How does an antibody hold a surface that is partly oily and partly charged? Nonpolar side chains need a close fit, while charged groups need partners to repay the water they lose. Our target, the Planctomycetia UPF0235 protein E7028_03600, presents both demands across a site of helix, strand and loop.

Target sequence: MALEKSGNGVILPVKGAPGSKKNEVRDATDGMLKVCCTQIPEKGKANKAILEVLAKSLGLKRSQISLLSGETDSRKKFLVENISVEELQRKIESALE

Starting antibody Fv: VH: QVQLVQSGAEVKKPGSSVKVSCKASGGKVSKYTISWVRQAPGQGLEWMGWIKPSRDKINYAQKFQGRVIITADESSNTAYMELNSLKSEDTAVYYCAKLKVWLDIRRGFSLLISLDIWGQGTMVTVSS VL: DIVLTQTPLSLPVSLGDQASISCRSSQSLVDSNGVTHLHWYLQKPGQSPKLLIYKASTRFSGVPDRFSGSGSGTDFTLKISRVEAEDLGVYFCSQNLNYTPFTFGAGTKLELK

Modelled complex:
Amino acid sequence: MALEKSGNGVILPVKGAPGSKKNEVRDATDGMLKVCCTQIPEKGKANKAILEVLAKSLGLKRSQISLLSGETDSRKKFLVENISVEELQRKIESALE
Amino acid sequence: QVQLVQSGAEVKKPGSSVKVSCKASGGKVSKYTISWVRQAPGQGLEWMGWIKPSRDKINYAQKFQGRVIITADESSNTAYMELNSLKSEDTAVYYCAKLKVWLDIRRGFSLLISLDIWGQGTMVTVSS
Amino acid sequence: DIVLTQTPLSLPVSLGDQASISCRSSQSLVDSNGVTHLHWYLQKPGQSPKLLIYKASTRFSGVPDRFSGSGSGTDFTLKISRVEAEDLGVYFCSQNLNYTPFTFGAGTKLELK
């Protein structure tokens, strides 16, 4: 499954696209959610901007999202705490509509 | 739940243009992808194009490329479809409709899309 | 573009009949993950179209269980187990396998004999 449970949360695979025209959740390809941010690709700043886009676009608290892997890779995994797979799936669907 | 309310019926002369509005309520037009679909009397459905305002992304069906302009105005919460150089063949009911997305995650990410909320339709009559 | 061919174009019925409507696609509508991108709409007289079935066989919210969709690859069927007056109208299949363009079948008019 593309969304894996982890404790009381879910691991969300993300393809980061810094230096984009807009901050947005764009699509889902290759088993990853594509997340664009306007922040240019500077490691720590881009990851923080991507996290902000996720929080805003999916209606999540920043505190429930943390980077698990892919700090220097466009292919990243985020932990989203205190959410079911079904609820996260619905938030992603809403963001892509 | 979002609702889409369209402007009223229009009667136009050949060679003129029409601009149909689609106002969202219960949601923000900037949040959604809005499609335009038309239906000539007694005929089937024909997709014209769509806009995703949050991405500044517009796609037109090839048949209408060059004649149709699809826009959105976030301040009025309204999407628009303008069709130029009208002919009698453009007589139709014009619908706006909201994209619905399902994410199928059983084997990977698969995006399923359809049109779940439709406006009431706008009859445009082009009389020669 | 992917062409959808519906048969029949007109389907006269009596209330209580079973109805069966076919949609054939010029290409497989199955994506690389095995998900089918075929949907059905109903347009009742004087109304806008409404989503009825998505993913070939999944009923949309509020759709009665007398409606069922089936099929795979290129051949799809919509069945109504017992036609009611409110089921009369035009049925369209649609696809969006490649996201855009949306294409629709020509429609099947379900009407009283």

Numbering runs sequentially along each chain. All structures and effects here come from a prediction model, and real binding may differ. Each variant is compared with the parent sequence, the best design up to that point.

## Heavy position 102

Problem: Heavy Trp102, in CDR-H3, only grazes target Glu93. Is predicted binding lower or higher after W102F?

Solution: Higher. Phenylalanine grazes the same residue, so the contacts do not explain the gain. W102F enters the parent sequence.

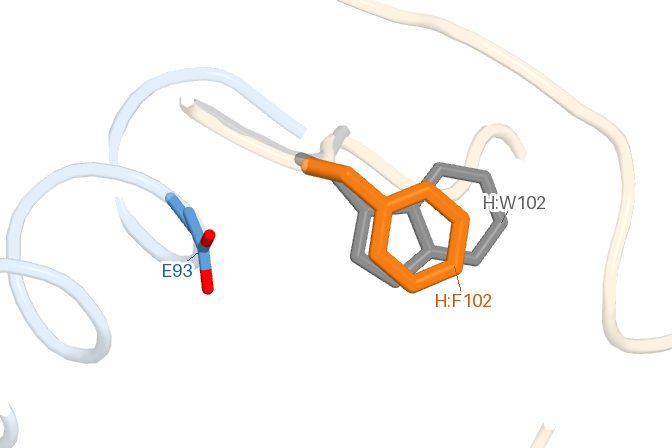
Heavy W102F beside target Glu93, with the old side chain gray, the new one orange and target residues blue. Each close-up shows one of several predicted models, with close polar atoms joined by dashes; the description keeps to bonds found in a majority of the models.

## Heavy position 109

Problem: Heavy Phe109, in CDR-H3, rests against target Ala2, Leu3, Pro13, Ala28, Gly31, Met32 and Leu33. Suppose we swap in F109Y. Would that be an upgrade for binding?

Solution: No, a predicted downgrade. Tyrosine reaches target Met1 but leaves Ala2 and Pro13, and heavy Thr33 loses its backbone hydrogen bond to target Glu97. This nonpolar patch probably accommodates the added hydroxyl poorly. The parent stands.

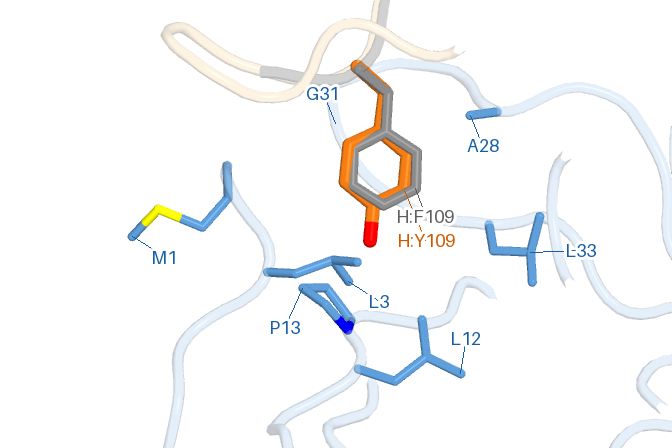
Heavy F109Y with target Met1, Leu3, Leu12, Pro13, Ala28, Gly31 and Leu33.

## Heavy position 98

Problem: Heavy Lys98, in CDR-H3, forms a salt bridge with target Glu97. After K98T, how well does the antibody bind?

Solution: Far less well, the model predicts. Threonine makes no stable contact with the target, and the heavy Thr33 backbone bond to Glu97 disappears, although heavy Arg55 gains a backbone hydrogen bond to target Lys22. A short, neutral side chain presumably cannot replace lysine's reach and charge. We keep Lys98.

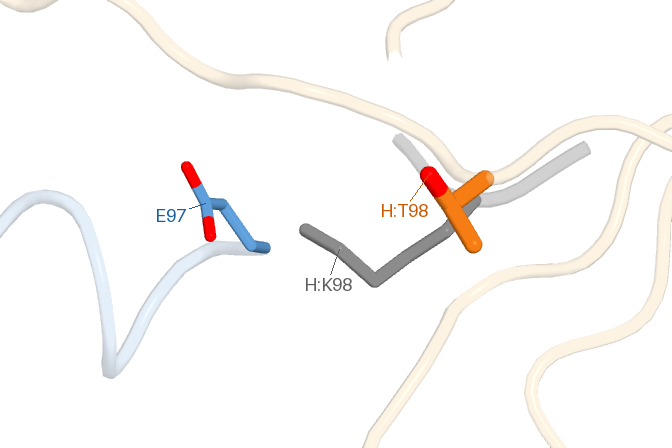
Heavy K98T near target Glu97.

## Heavy position 100

Problem: Heavy Lys100, in the same loop, also forms a salt bridge with target Glu97. If the antibody carried K100V, would binding get stronger?

Solution: No, it is expected to weaken. Valine only brushes Glu97 and offers no charge, suggesting that one lysine alone does not satisfy this acidic residue. Lys100 stays.

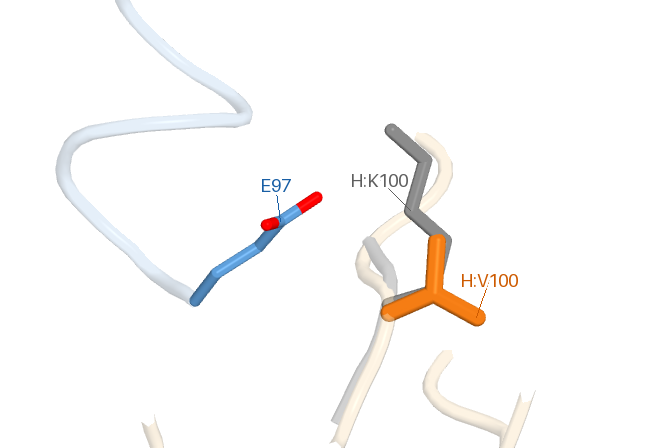
Heavy K100V near target Glu97.

## Heavy position 109 again

Problem: Heavy Phe109 still lies across the nonpolar patch around target Pro13, Ala28 and Leu33. Would F109I disrupt binding?

Solution: No, it enhances predicted binding. Isoleucine keeps target Pro13, Ala28, Met32 and Leu33, releases Ala2 and Leu3, and forms a backbone-to-backbone hydrogen bond with Gly31. Heavy Lys52 gains a hydrogen bond to the target Ala95 backbone, heavy Leu111 meets target Asp27, and heavy Ile105 trades target Gln89 for Ala2. A smaller hydrophobic side chain may let the loop seat better than either aromatic ring does. F109I joins the parent.

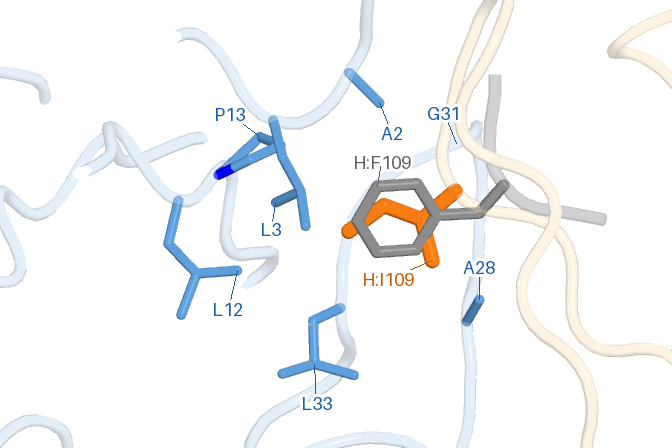
Heavy F109I with target Ala2, Leu3, Leu12, Pro13, Ala28, Gly31 and Leu33.

## Heavy position 106

Problem: Heavy Arg106, in CDR-H3, makes glancing contact with target Met1. Does R106I reduce affinity?

Solution: No, predicted affinity increases. Isoleucine lightly touches target Met1 and Ala2. Heavy Lys57 gains a salt bridge with target Glu24, while heavy Ile105 stops resting against Ala2. An uncharged side chain may suit the target's nonpolar first residues, though such light contact is thin evidence. R106I is carried forward.

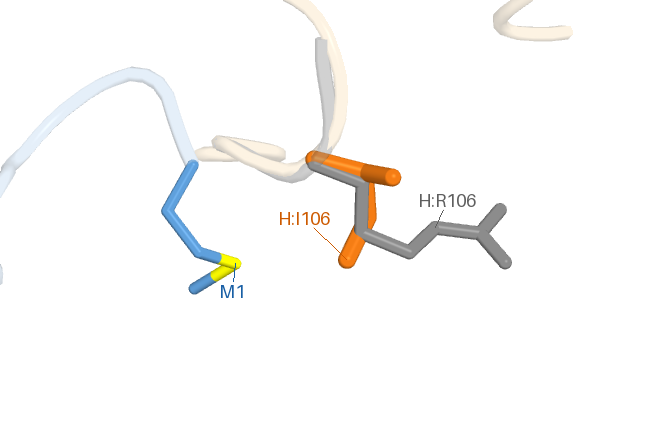
Heavy R106I beside target Met1.

## Heavy position 32

Problem: Heavy Tyr32, in CDR-H1, skims target Glu97. Is predicted binding lower or higher after Y32T?

Solution: Neither; it is essentially the same. Threonine skims Glu97 too, so the ring seems to contribute little. The parent keeps Tyr32.

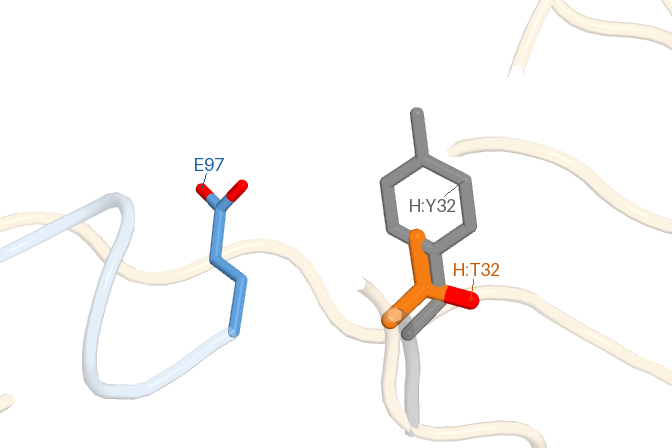
Heavy Y32T near target Glu97.

## Heavy position 56

Problem: Heavy Asp56, in CDR-H2, has a backbone hydrogen bond with target Lys22 in the current parent. Would swapping in D56S be an upgrade?

Solution: No, the prediction is more of a wash. Serine preserves that bond, which apparently needs no negative charge. The salt bridge from heavy Lys57 to target Glu24 vanishes at no evident cost. Asp56 remains.

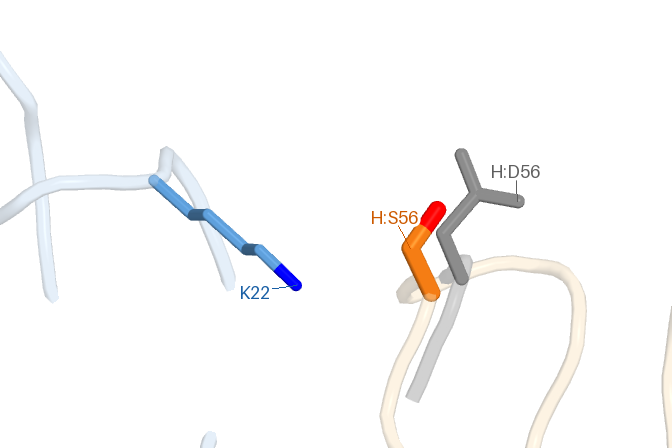
Heavy D56S beside target Lys22.

## Heavy position 33

Problem: Heavy Thr33, in CDR-H1, hydrogen-bonds to the backbone of target Glu97, including through its own backbone. After T33L, how well does the antibody bind?

Solution: Much less well, by prediction. Leucine loses these bonds and hardly reaches Glu97. Also lost are the hydrogen bonds from heavy Lys52 to target Ala95 and heavy Asp56 to target Lys22, and the contact of light Tyr99 with target Asp27. Bulkier and lacking a hydroxyl, leucine probably unsettles a close polar fit. We keep Thr33.

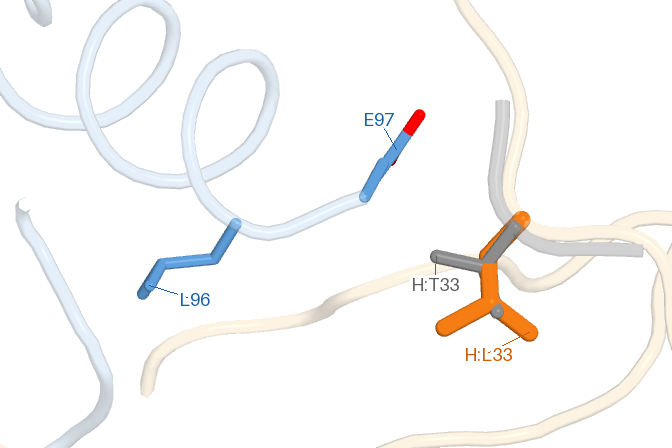
Heavy T33L with target Leu96 and Glu97.

## Heavy position 101

Problem: Heavy Val101, in CDR-H3, nestles against target Glu93, Leu96 and Glu97, with a backbone hydrogen bond to Glu97. With V101H, would binding get stronger?

Solution: No, it is predicted to weaken sharply. The model cannot place this variant reliably, so there are no new contacts to read. A larger, polar ring may not fit against the end of the target helix. Val101 stays.

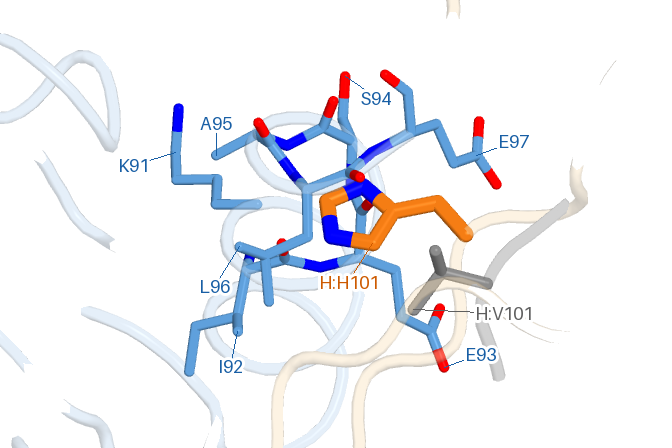
Heavy V101H, laid onto the parent's pose, with target Lys91 through Glu97.

## Heavy position 32 again

Problem: Heavy Tyr32 still sits at the fringe of target Glu97. Would Y32H disrupt binding?

Solution: No, predicted binding looks undisturbed. Histidine makes similarly faint contact, and the bridge from heavy Lys57 to target Glu24 drops away. With threonine also tolerated, this position appears permissive. The parent is unchanged.

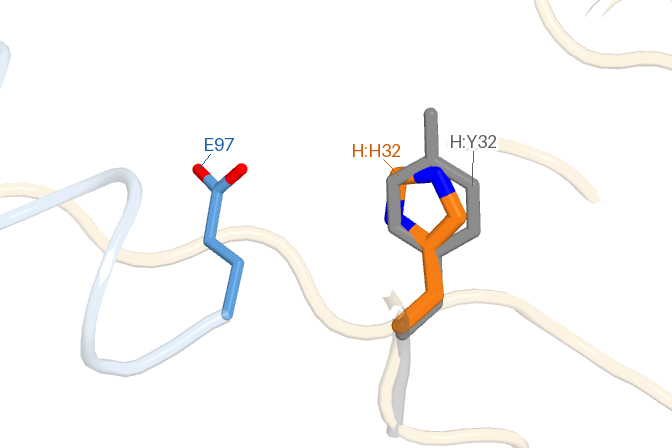
Heavy Y32H near target Glu97.

## Light position 33

Problem: Light Asn33, in CDR-L1, just brushes target Gly31. Does N33L reduce affinity?

Solution: No, computed affinity rises. Leucine also just brushes Gly31. Meanwhile heavy Lys57 loses target Glu24, heavy Ile109 loses target Met32, and light Tyr99 loses target Asp27, so the contacts leave the gain unexplained. N33L enters the parent.

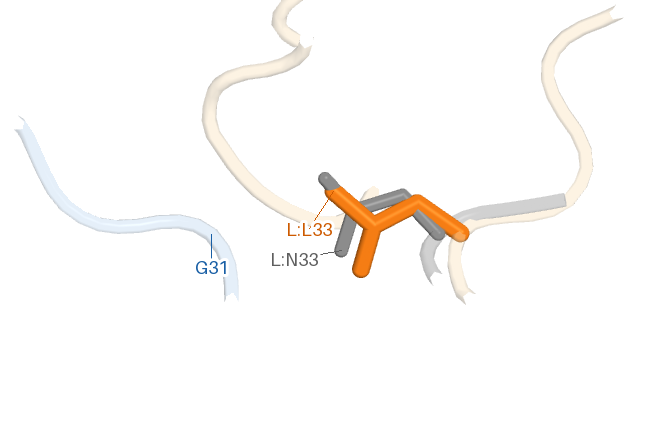
Light N33L beside target Gly31.

## Heavy position 99

Problem: Heavy Leu99, between the two CDR-H3 lysines, lightly touches target Leu96 and Glu97. Is predicted binding lower or higher after L99Y?

Solution: Far lower. No trustworthy binding arrangement emerges. Perhaps the larger ring distorts the stretch of loop that presents both lysines; light contact with the target need not mean room to spare. We keep Leu99.

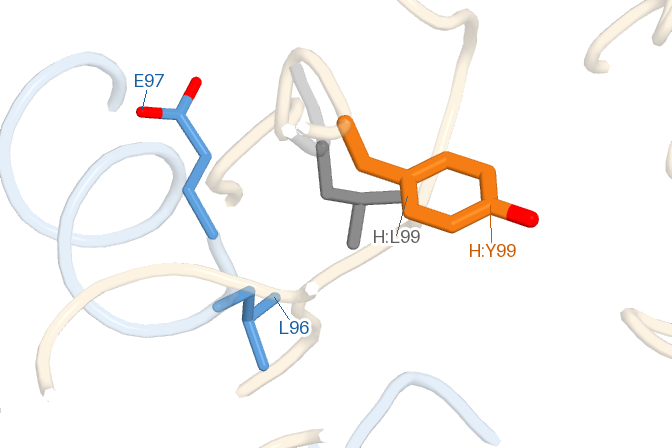
Heavy L99Y, laid onto the parent's pose, with target Leu96 and Glu97.

## Heavy position 109 in the current parent

Problem: Heavy Ile109 now lies against target Pro13, Ala28 and Leu33, with its backbone bonded to Gly31. Suppose we swap in I109F. Would that be an upgrade?

Solution: No, a large predicted downgrade. Phenylalanine spreads onto target Ala2, Leu3, Gly31 and Met32 but forfeits the backbone bond. Heavy Ile105 regains target Gln89, and heavy Leu111 loses target Asp27. Again, how the loop seats seems to matter more than how much surface it covers. Ile109 stays.

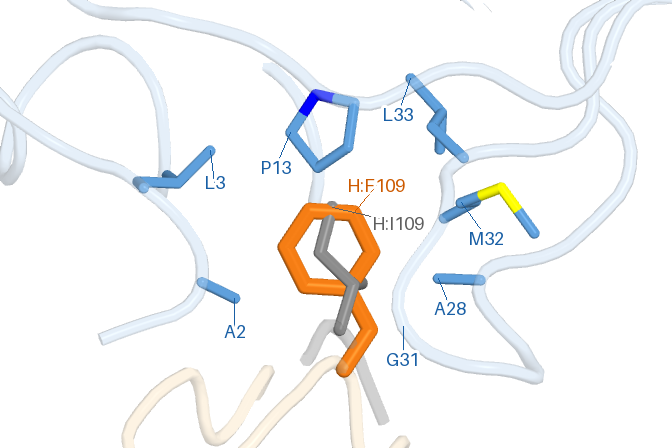
Heavy I109F with target Ala2, Leu3, Pro13, Ala28, Gly31, Met32 and Leu33.

## Light position 33 again

Problem: Light Leu33 makes marginal contact with target Gly31. After L33Q, how well does the antibody bind?

Solution: Probably about as well as before, the model says. Glutamine settles against Gly31, and light Tyr99 regains target Asp27. Since a polar side chain does as well, hydrophobicity alone is unlikely to explain leucine's advantage over asparagine. The parent keeps Leu33.

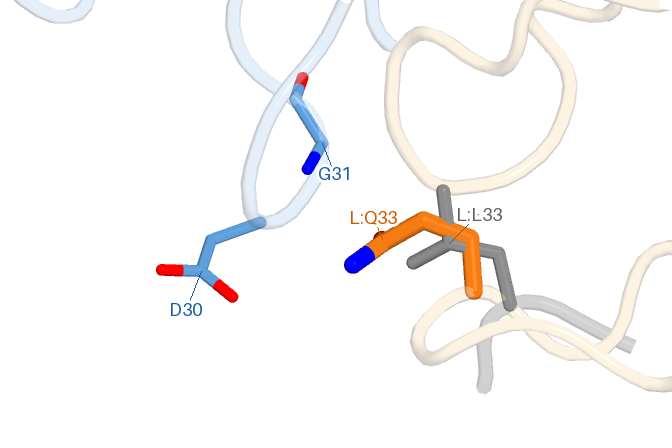
Light L33Q with target Asp30 and Gly31.

## What this target wants

The best design carries heavy W102F/R106I/F109I and light N33L. It is predicted to bind far better than the start, with a confidently modelled interface.

Final sequence: VH: QVQLVQSGAEVKKPGSSVKVSCKASGGKVSKYTISWVRQAPGQGLEWMGWIKPSRDKINYAQKFQGRVIITADESSNTAYMELNSLKSEDTAVYYCAKLKVFLDIIRGISLLISLDIWGQGTMVTVSS VL: DIVLTQTPLSLPVSLGDQASISCRSSQSLVDSLGVTHLHWYLQKPGQSPKLLIYKASTRFSGVPDRFSGSGSGTDFTLKISRVEAEDLGVYFCSQNLNYTPFTFGAGTKLELK

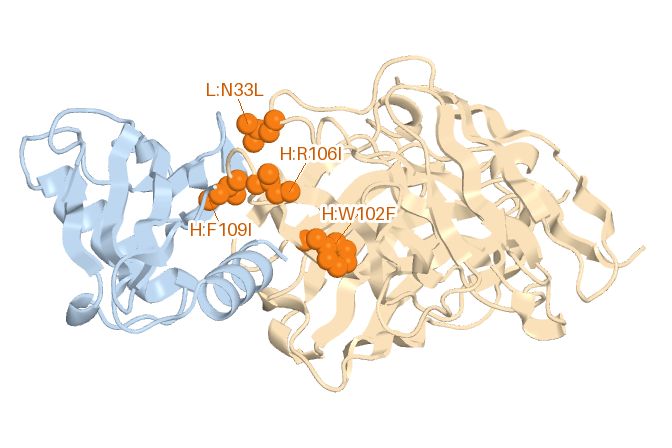
The final complex, with the target pale blue, the binder pale orange and side chains that differ from the start as orange spheres.

The predictions favor surrounding target Glu97 with positive charge from heavy Lys98 and Lys100, a small hydrogen-bonding residue at heavy Thr33, and a compact nonpolar one at heavy Val101. On the target patch of Pro13, Ala28 and Leu33, they favor isoleucine at heavy 109, with its backbone bonded to target Gly31.

Other modelled supports go untested by mutation. Heavy Leu103 lies along the target helix at Gln89, Ile92 and Glu93, heavy Ile105 meets target Leu3, and heavy Leu111 meets target Asp27, Ala28 and Leu96. Heavy Arg55 pairs with target Glu24, and heavy Lys52 bonds to the backbone of target Ala95 and Glu97.

At the edges, the model prefers phenylalanine at heavy 102, isoleucine at heavy 106, and leucine or glutamine at light 33, while heavy 32 and 56 tolerate the mutations tried. It disfavors removing either CDR-H3 lysine, adding bulk at heavy 33, 99 or 101, and placing an aromatic ring at heavy 109.